Swapping side chains on a minibinder against a DUF2808 protein

The target is a DUF2808 domain-containing protein from Cyanophyceae, possibly just one domain of it: MSPHRTDPQLLWRSPLAALTTLAMLASSFVSPATAVKLSDGRTYFENPPRLEKASVSQNAAYASSIYSFILTIPEKAGEPLGSVLIKPEPSPDYPRFDLSDISVFEGTSRRRRPNQFAFQVTESEKEPRTITLQFDPPIPPGRTITIDIRAFYNPGASGVYLYGVTAFPPGEKPYGQFLGFGRIHIYSVFDGSFFP

The starting design is a minibinder of 85 residues: SEDEERNKEGFDLLRQLVRIYQRRQARGGSTAADDAEHDRILMKLIKFANRNNHPYFLLRMVKVLMDEYGYSKEEAKALIHTLFR

Here is the predicted structure of the unmutated complex.
């Protein structure tokens, strides 16, 4: 079995193939789990990061707040973390992020002098409030990190707001791994809970 | 009143936002200059509100809009959503 031989549309990831009466893991079939770059030229995590938590420092409508996303890059990720995409699900309203007030640090606490990571941020022209953080250098496996994003103000309506988080390894053609949704609950004083 | 005196900066900012809004309505549109002025004043108002018991200051803005501009409570709440864009 040659990894290059599959007609590409094939194949996916590891297979590996069809597979000979296969239950044993002695070779390619068990897969070249170490292939961080497959025949399609894309780079993949072997074991993707996890989204551990998403939270907001202030949950009142229109309040200034900090949105925190905690990710763990497993030791056996096979690739460092190259970038993260944070995409709000469609909603009648969105937080207004201050892209000049983002920090990325190791751990889950803003203690004095946490280890911080360098990044560039871009905002999508097409998707509302959708941002990408590109890490330079990429963040090594075996780390838990927090991404803090200041919001000038929260959404104006009470509700549950979902933020899709996708992680990418570095490289020219990284394959993004969707990590799930961060779930943030916002409360408005206008919706009758505070306003009799 | 004491409430007006304590919150004078915030209410003056709110009145400025309403004035820009009314100017846009009378003109039938907005300019880049109006948008920049609106954004600057909105950021100051948000900063003031966050320093001054934000949830209850929102409710006081509703009252100012009702008392000074004659809006109903629901109109005043809807206007706040418009001004905070």
């Amino acid at each position: 079995m040659s990894p290059h031989r599959t007609d590409p549309q094939l194949l996916w990831r590891s297979p590996l193939a069809a597979l000979t009466t296969l239950a044993m893991l002695a070779s390619s079939f068990v897969s070249p789990a170490t292939a961080v770059k497959l025949s399609d030229g894309r780079t993949y995590f072997e074991n993707p990061p996890r989204l551990e938590k998403a939270s907001v420092s202030q949950n009142a409508a229109y309040a200034s707040s900090i949105y925190s996303f905690i990710l763990t890059i497993p030791e056996k990720a096979g690739e460092p973390l190259g970038s993260v995409l944070i995409k709000p699900e469609p909603s009648p309203d969105y937080p207004r992020f201050d892209l000049s007030d983002i920090s990325v640090f190791e751990g889950t606490s803003r203690r004095r002098r946490p280890n911080q990571f360098a990044f560039q941020v871009t905002e999508s022209e097409k998707e509302p409030r959708t941002i990408t953080l590109q890490f330079d250098p990429p963040i090594p496996p075996g780390r838990t990190i927090t991404i803090d994003i200041r919001a000038f103000y929260n959404p104006g309506a009470s509700g549950v707001y979902l933020y899709g988080v996708t992680a990418f390894p570095p490289g020219e053609k990284p394959y993004g791994q969707f990590l799930g949704f961060g779930r943030i609950h916002i409360y408005s004083v206008f919706d009758g809970s505070f306003f009799p | 009143s004491e409430d007006e005196e304590r919150n004078k900066e915030g209410f003056d900012l709110l009145r400025q936002l309403v004035r820009i809004y009314q100017r846009r309505q009378a003109r039938g549109g907005s300019t880049a200059a109006d948008d920049a002025e609106h954004d600057r004043i909105l950021m100051k108002l948000i900063k003031f509100a966050n320093r001054n018991n934000h949830p209850y200051f929102l409710l006081r803005m509703v009252k100012v809009l009702m008392d000074e501009y004659g809006y109903s409570k629901e109109e005043a709440k809807a206007l706040i959503h418009t001004l905070f864009r």

All structures and binding outcomes here are computational estimates, and none has been measured.

Does D39L compromise binding? Yes, predicted binding falls sharply. Asp39, on the binder's second helix, forms a salt bridge with the target's Arg96. Leucine is similar in size but has no charge to pair with arginine, which probably explains the loss. The mutant cannot be placed reliably on the target, and Asp39 stays.

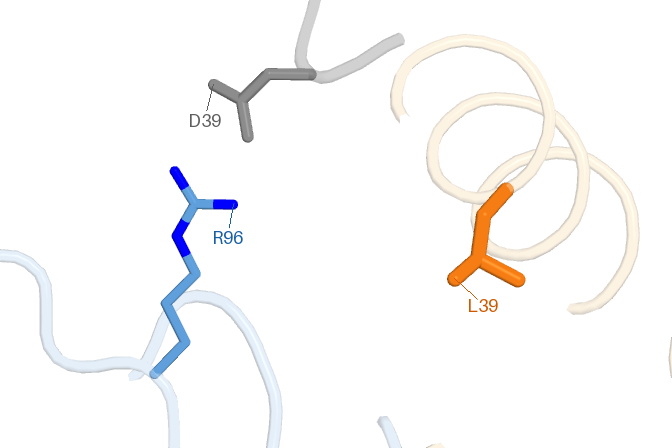
D39L is laid onto the earlier design's pose beside the target's Arg96, with the old side chain in gray, the new one in orange and the target residue in blue. Here and below, any dashes link polar atoms that lie close in one sampled model; only those that persist from model to model count as bonds in the text.

How, does L42E change binding? It severely erodes it in the prediction. Leu42, also on the second helix, rests against the target's Tyr153. A charged glutamate is presumably a poor neighbor for that ring, though the mutant's position is too uncertain to show new contacts. The swap is dropped.

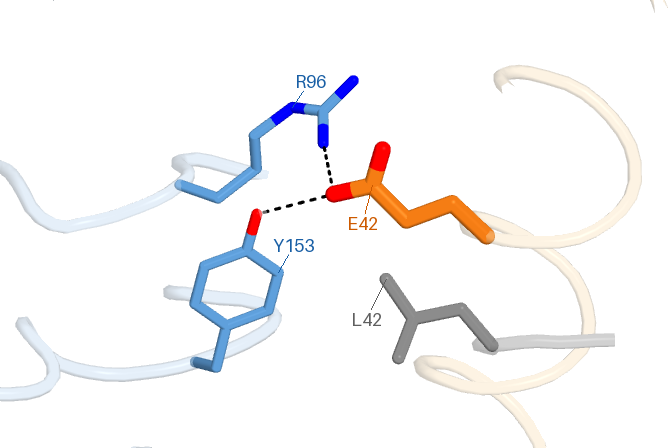
L42E is shown with the target's Arg96 and Tyr153.

Would M43Y hurt the binder's grip? Yes, it is expected to weaken it. Met43 extends from the second helix to lie against the target's Phe152 and Tyr153. Methionine can bend around aromatic rings, whereas a rigid, bulkier tyrosine may not fit. No dependable arrangement emerges for the mutant, so the starting design stands.

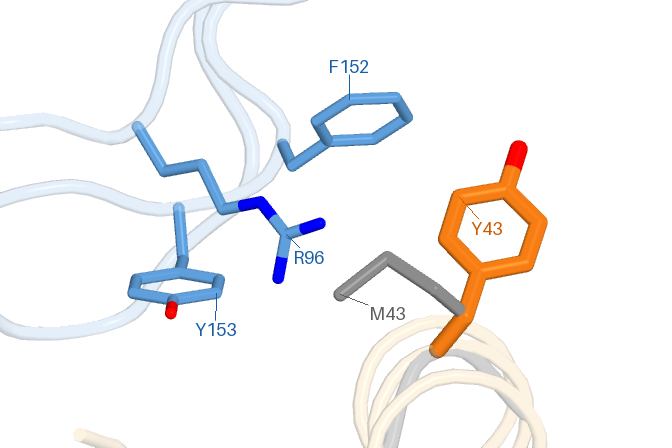
M43Y is laid onto the earlier design's pose near the target's Arg96, Phe152 and Tyr153.

Is the binder improved by H81M? It appears not; computed binding worsens. His81, on the fourth helix, hydrogen-bonds to the target's Tyr62 and touches both that residue and Gly156. Methionine offers bulk but little hydrogen bonding, suggesting that a polar group matters here. Where this mutant would sit is unclear, and histidine is retained.

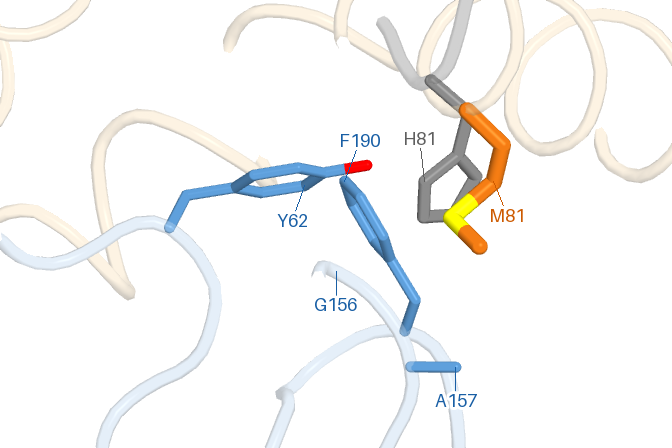
H81M is shown with the target's Tyr62, Gly156, Ala157 and Phe190.

Does E4D compromise binding? It doesn't; it is predicted to strengthen it. The swap shortens an acidic side chain on the first helix, and neither version makes lasting contact with the target. The binder's Pro55 now meets the target's Val189, but the contacts do not explain how the swap brings this about. This mutant becomes the best design so far.

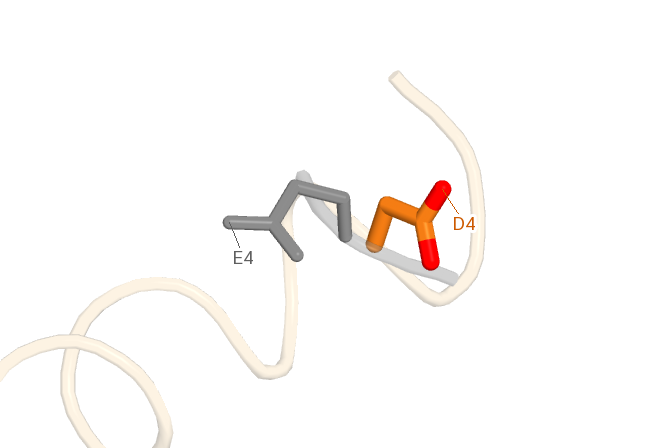
E4D is shown with the old binder laid onto the new pose and no target residue near enough to draw.

What does H54L do to binding? It gives predicted binding a large boost. In the best design so far, His54 on the third helix hydrogen-bonds to the backbone of the target's Ala61 and leans on Tyr62 and Ala63. Leucine gives up the bond but keeps both neighbors, so a nonpolar side chain seems to suit this ring and methyl group better. The binder's Asn50 also gains a hydrogen bond to the backbone of the target's Tyr62. H54L is carried forward with E4D.

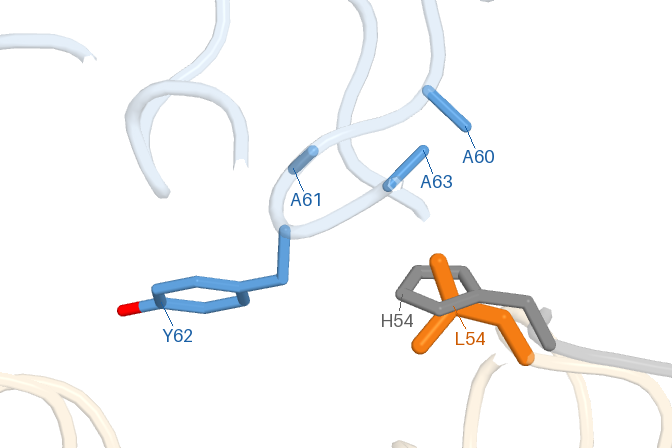
H54L is shown with the target's Ala60, Ala61, Tyr62 and Ala63.

Would N50T loosen the binder's hold? Yes, considerably, according to the model. Asn50, on the second helix, hydrogen-bonds to the target's backbone at Tyr62 and Ser64 and nestles against Ala63 and Ser64. Threonine keeps only the bond to Ser64, probably because its short, branched side chain lacks reach. Elsewhere, the binder's Leu59 picks up the target's Phe194, while the binder's Phe84 loses its backbone hydrogen bond to the target's Tyr153. The swap is set aside.

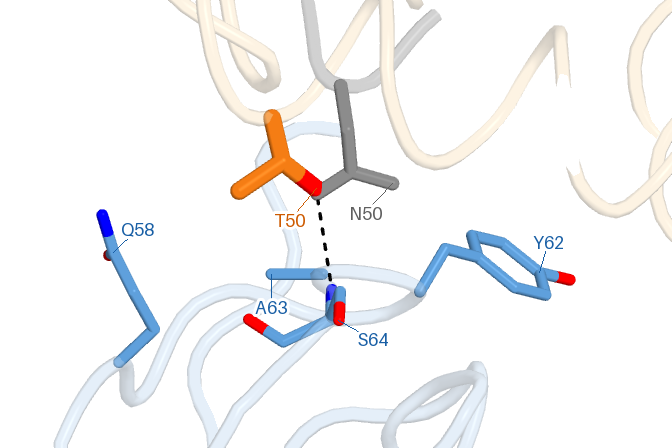
N50T is shown with the target's Gln58, Tyr62, Ala63 and Ser64.

Is the binder improved by I46F? It appears not; predicted binding is much worse. Ile46, on the second helix, touches the target's Tyr153, and phenylalanine reaches both Tyr153 and Tyr62. The contacts alone do not explain the decline, although the larger ring may crowd the two tyrosines. Ile46 remains.

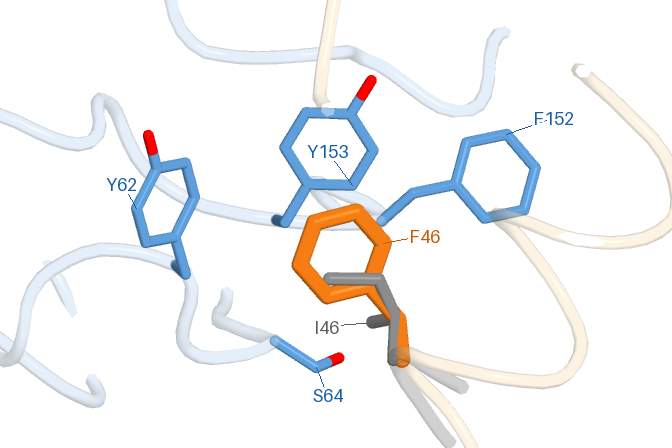
I46F is shown with the target's Tyr62, Ser64, Phe152 and Tyr153.

Does K73R compromise binding? No, modelled binding is essentially intact. Lys73, on the fourth helix, lies against the target's Phe195, while arginine keeps the positive charge but finds no consistent partner. That contact therefore seems to contribute little. With nothing gained, the swap is not kept.

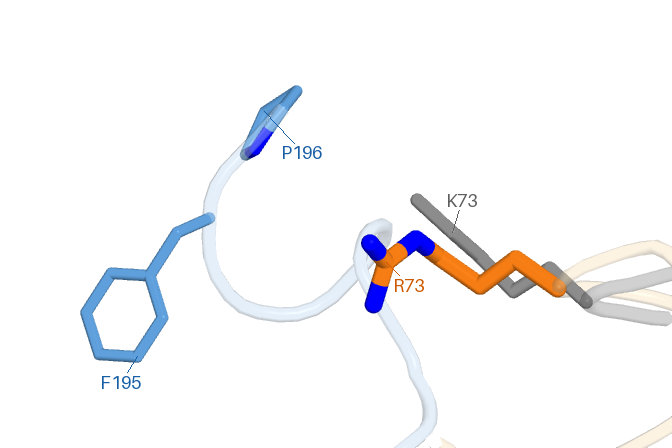
K73R is shown with the target's Phe195 and Pro196.

How does L54V change binding? It leaves predicted binding about as it is. The smaller valine meets the target's Tyr62 and Ala63 just as leucine does. The binder's Asn50 loses its bond to the target's Tyr62 backbone at no evident cost, which suggests that the earlier gain at position 54 owes more to nonpolar packing than to that bond. Leucine stays.

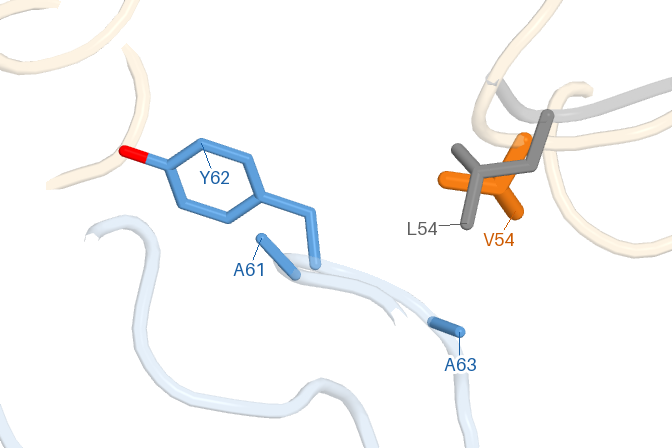
L54V is shown with the target's Ala61, Tyr62 and Ala63.

Would N50Q hurt the binder's grip? No, it is expected to improve it. Glutamine carries the same amide as asparagine on a chain one carbon longer. It keeps the hydrogen bond to the target's Tyr62 backbone and trades the one at Ser64 for one at Phe152, still touching Ser64 but no longer Ala63. The extra reach plausibly helps it bridge two target loops, even though the binder's Leu42 slips away from the target's Tyr153. N50Q joins E4D+H54L in the best design so far.

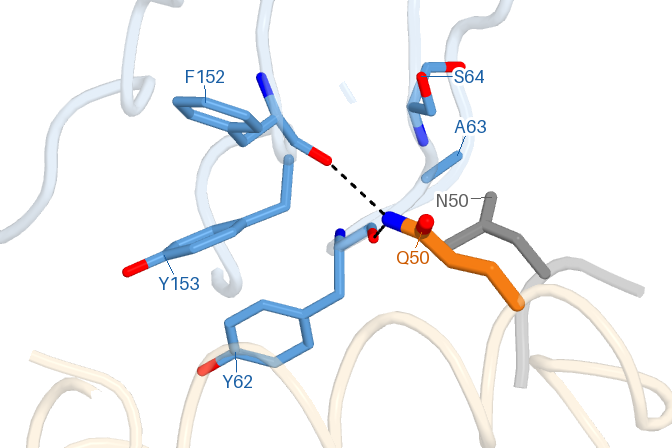
N50Q is shown with the target's Tyr62, Ala63, Ser64, Phe152 and Tyr153.

Is the binder improved by H81R? It appears not; computed binding hardly changes. Histidine hydrogen-bonds to the target's Tyr62 and contacts Tyr62, Gly156 and Phe190. Arginine instead bonds to the target's Gly156 backbone, lies along Ala157 and Phe190, and forms a salt bridge with Asp191. The binder's Ile46 also gains contact with the target's Tyr62. One set of polar interactions seems to stand in for another, and His81 is kept.

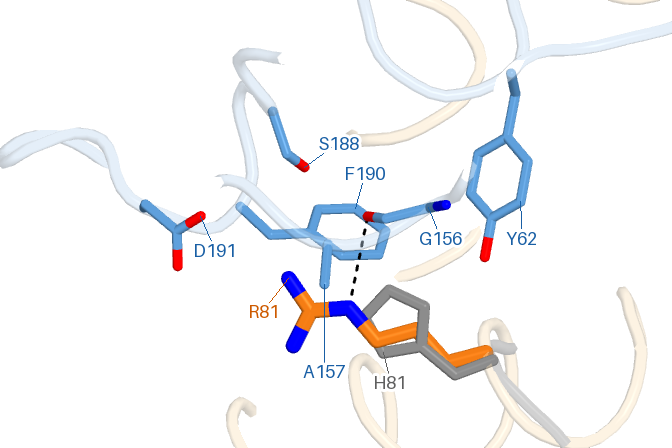
H81R is shown with the target's Tyr62, Gly156, Ala157, Ser188, Phe190 and Asp191.

Does L58F compromise binding? Yes, the predicted loss is large. Leu58, on the third helix, fits among the target's Tyr62, Val189 and Phe190. Phenylalanine keeps the two aromatic partners but loses Val189, as does the binder's neighboring Leu59. The ring may be too bulky to let the helix settle onto this hydrophobic patch, and the swap is discarded.

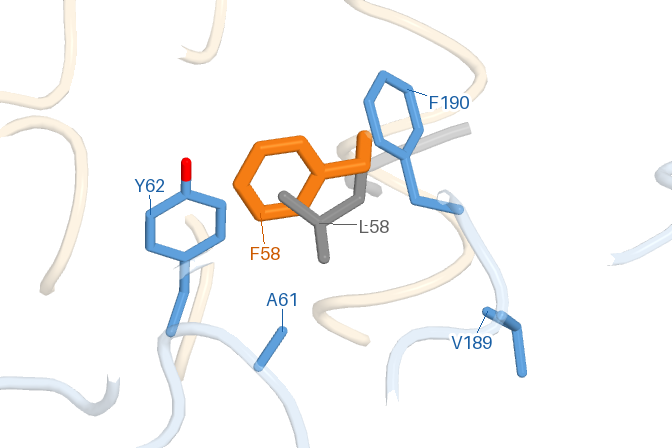
L58F is shown with the target's Ala61, Tyr62, Val189 and Phe190.

What, briefly, does Q50L do to binding? It erodes modelled binding badly. Leucine's side chain cannot make the hydrogen bonds that tie the binder's Gln50 to the target's backbone at Tyr62 and Phe152. Their loss is the likely cause, although the mutant yields no trustworthy complex to inspect. Glutamine stays.

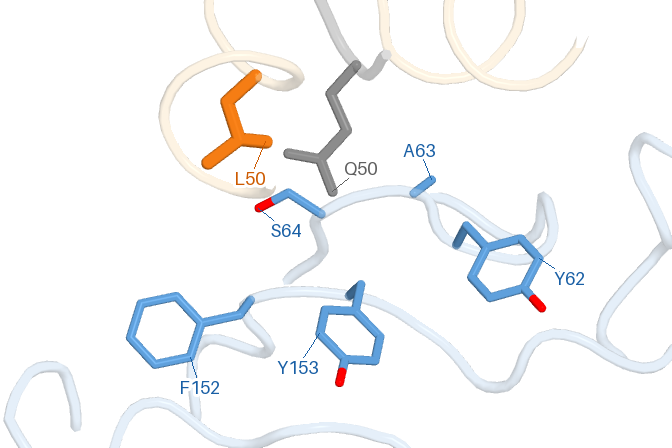
Q50L is shown with the target's Tyr62, Ala63, Ser64, Phe152 and Tyr153.

Would L42Y hurt the binder's grip? Yes, it is predicted to weaken it greatly. Leu42 now only grazes the target's Arg96 and Tyr153. Tyrosine presses against Tyr153 and hydrogen-bonds to the target's Tyr62 backbone, and the binder shifts. Its Gln50 exchanges the bond to the target's Tyr62 for one to the Ser64 backbone and touches Ala63, while its Leu59 gains the target's Phe195. Meanwhile, its Met43 and Ile46 lose the target's Arg96 and Tyr153, respectively. The large side chain seems to win its contacts at its neighbors' expense, and Leu42 is retained.

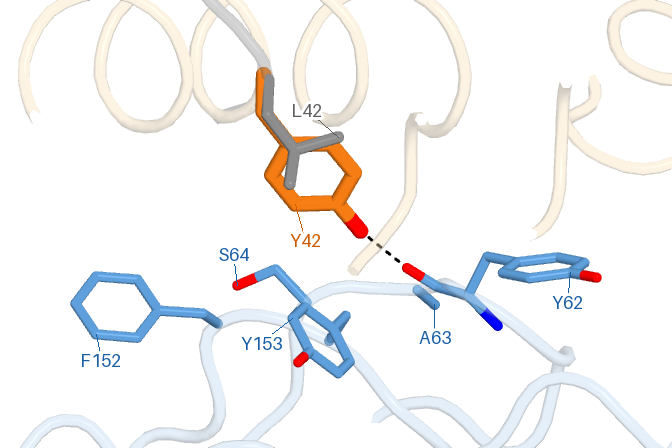
L42Y is shown with the old binder laid onto the new pose, near the target's Tyr62, Ala63, Ser64, Phe152 and Tyr153.

The best design overall is E4D+H54L+N50Q, which has a confidently modelled interface and far better predicted binding than the start: SEDDERNKEGFDLLRQLVRIYQRRQARGGSTAADDAEHDRILMKLIKFAQRNNLPYFLLRMVKVLMDEYGYSKEEAKALIHTLFR

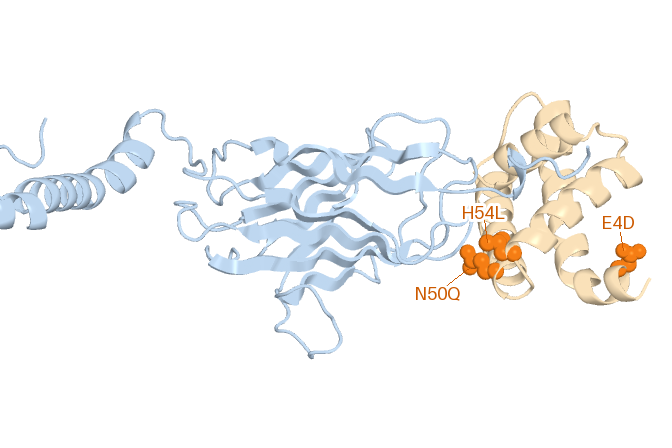
The whole final complex is shown with the target in pale blue, the binder in pale orange and the side chains changed by E4D+H54L+N50Q as orange spheres.

The predictions favor a binder that covers the target's Tyr62, Phe152, Tyr153, Val189 and Phe190 with well-fitted nonpolar side chains. On the binder, that means methionine at 43, isoleucine at 46, leucine or valine at 54 and leucine at 58. Its Pro55, Leu59, Val62, Lys77, Ile80, Phe84 and Arg85 complete the modelled interface, though no swap tests them.

The favored polar anchors on the binder are aspartate at 39, facing the target's Arg96, an amide at 50, preferably glutamine, to reach the target's backbone, and a hydrogen-bonding histidine or arginine at 81. Position 73 accepts lysine or arginine, and aspartate is preferred at 4 for no visible reason. The predictions argue against making the polar anchors hydrophobic, shortening position 50 to threonine, placing glutamate at 42, or introducing aromatic rings at 42, 43, 46 or 58, even where a ring adds contacts.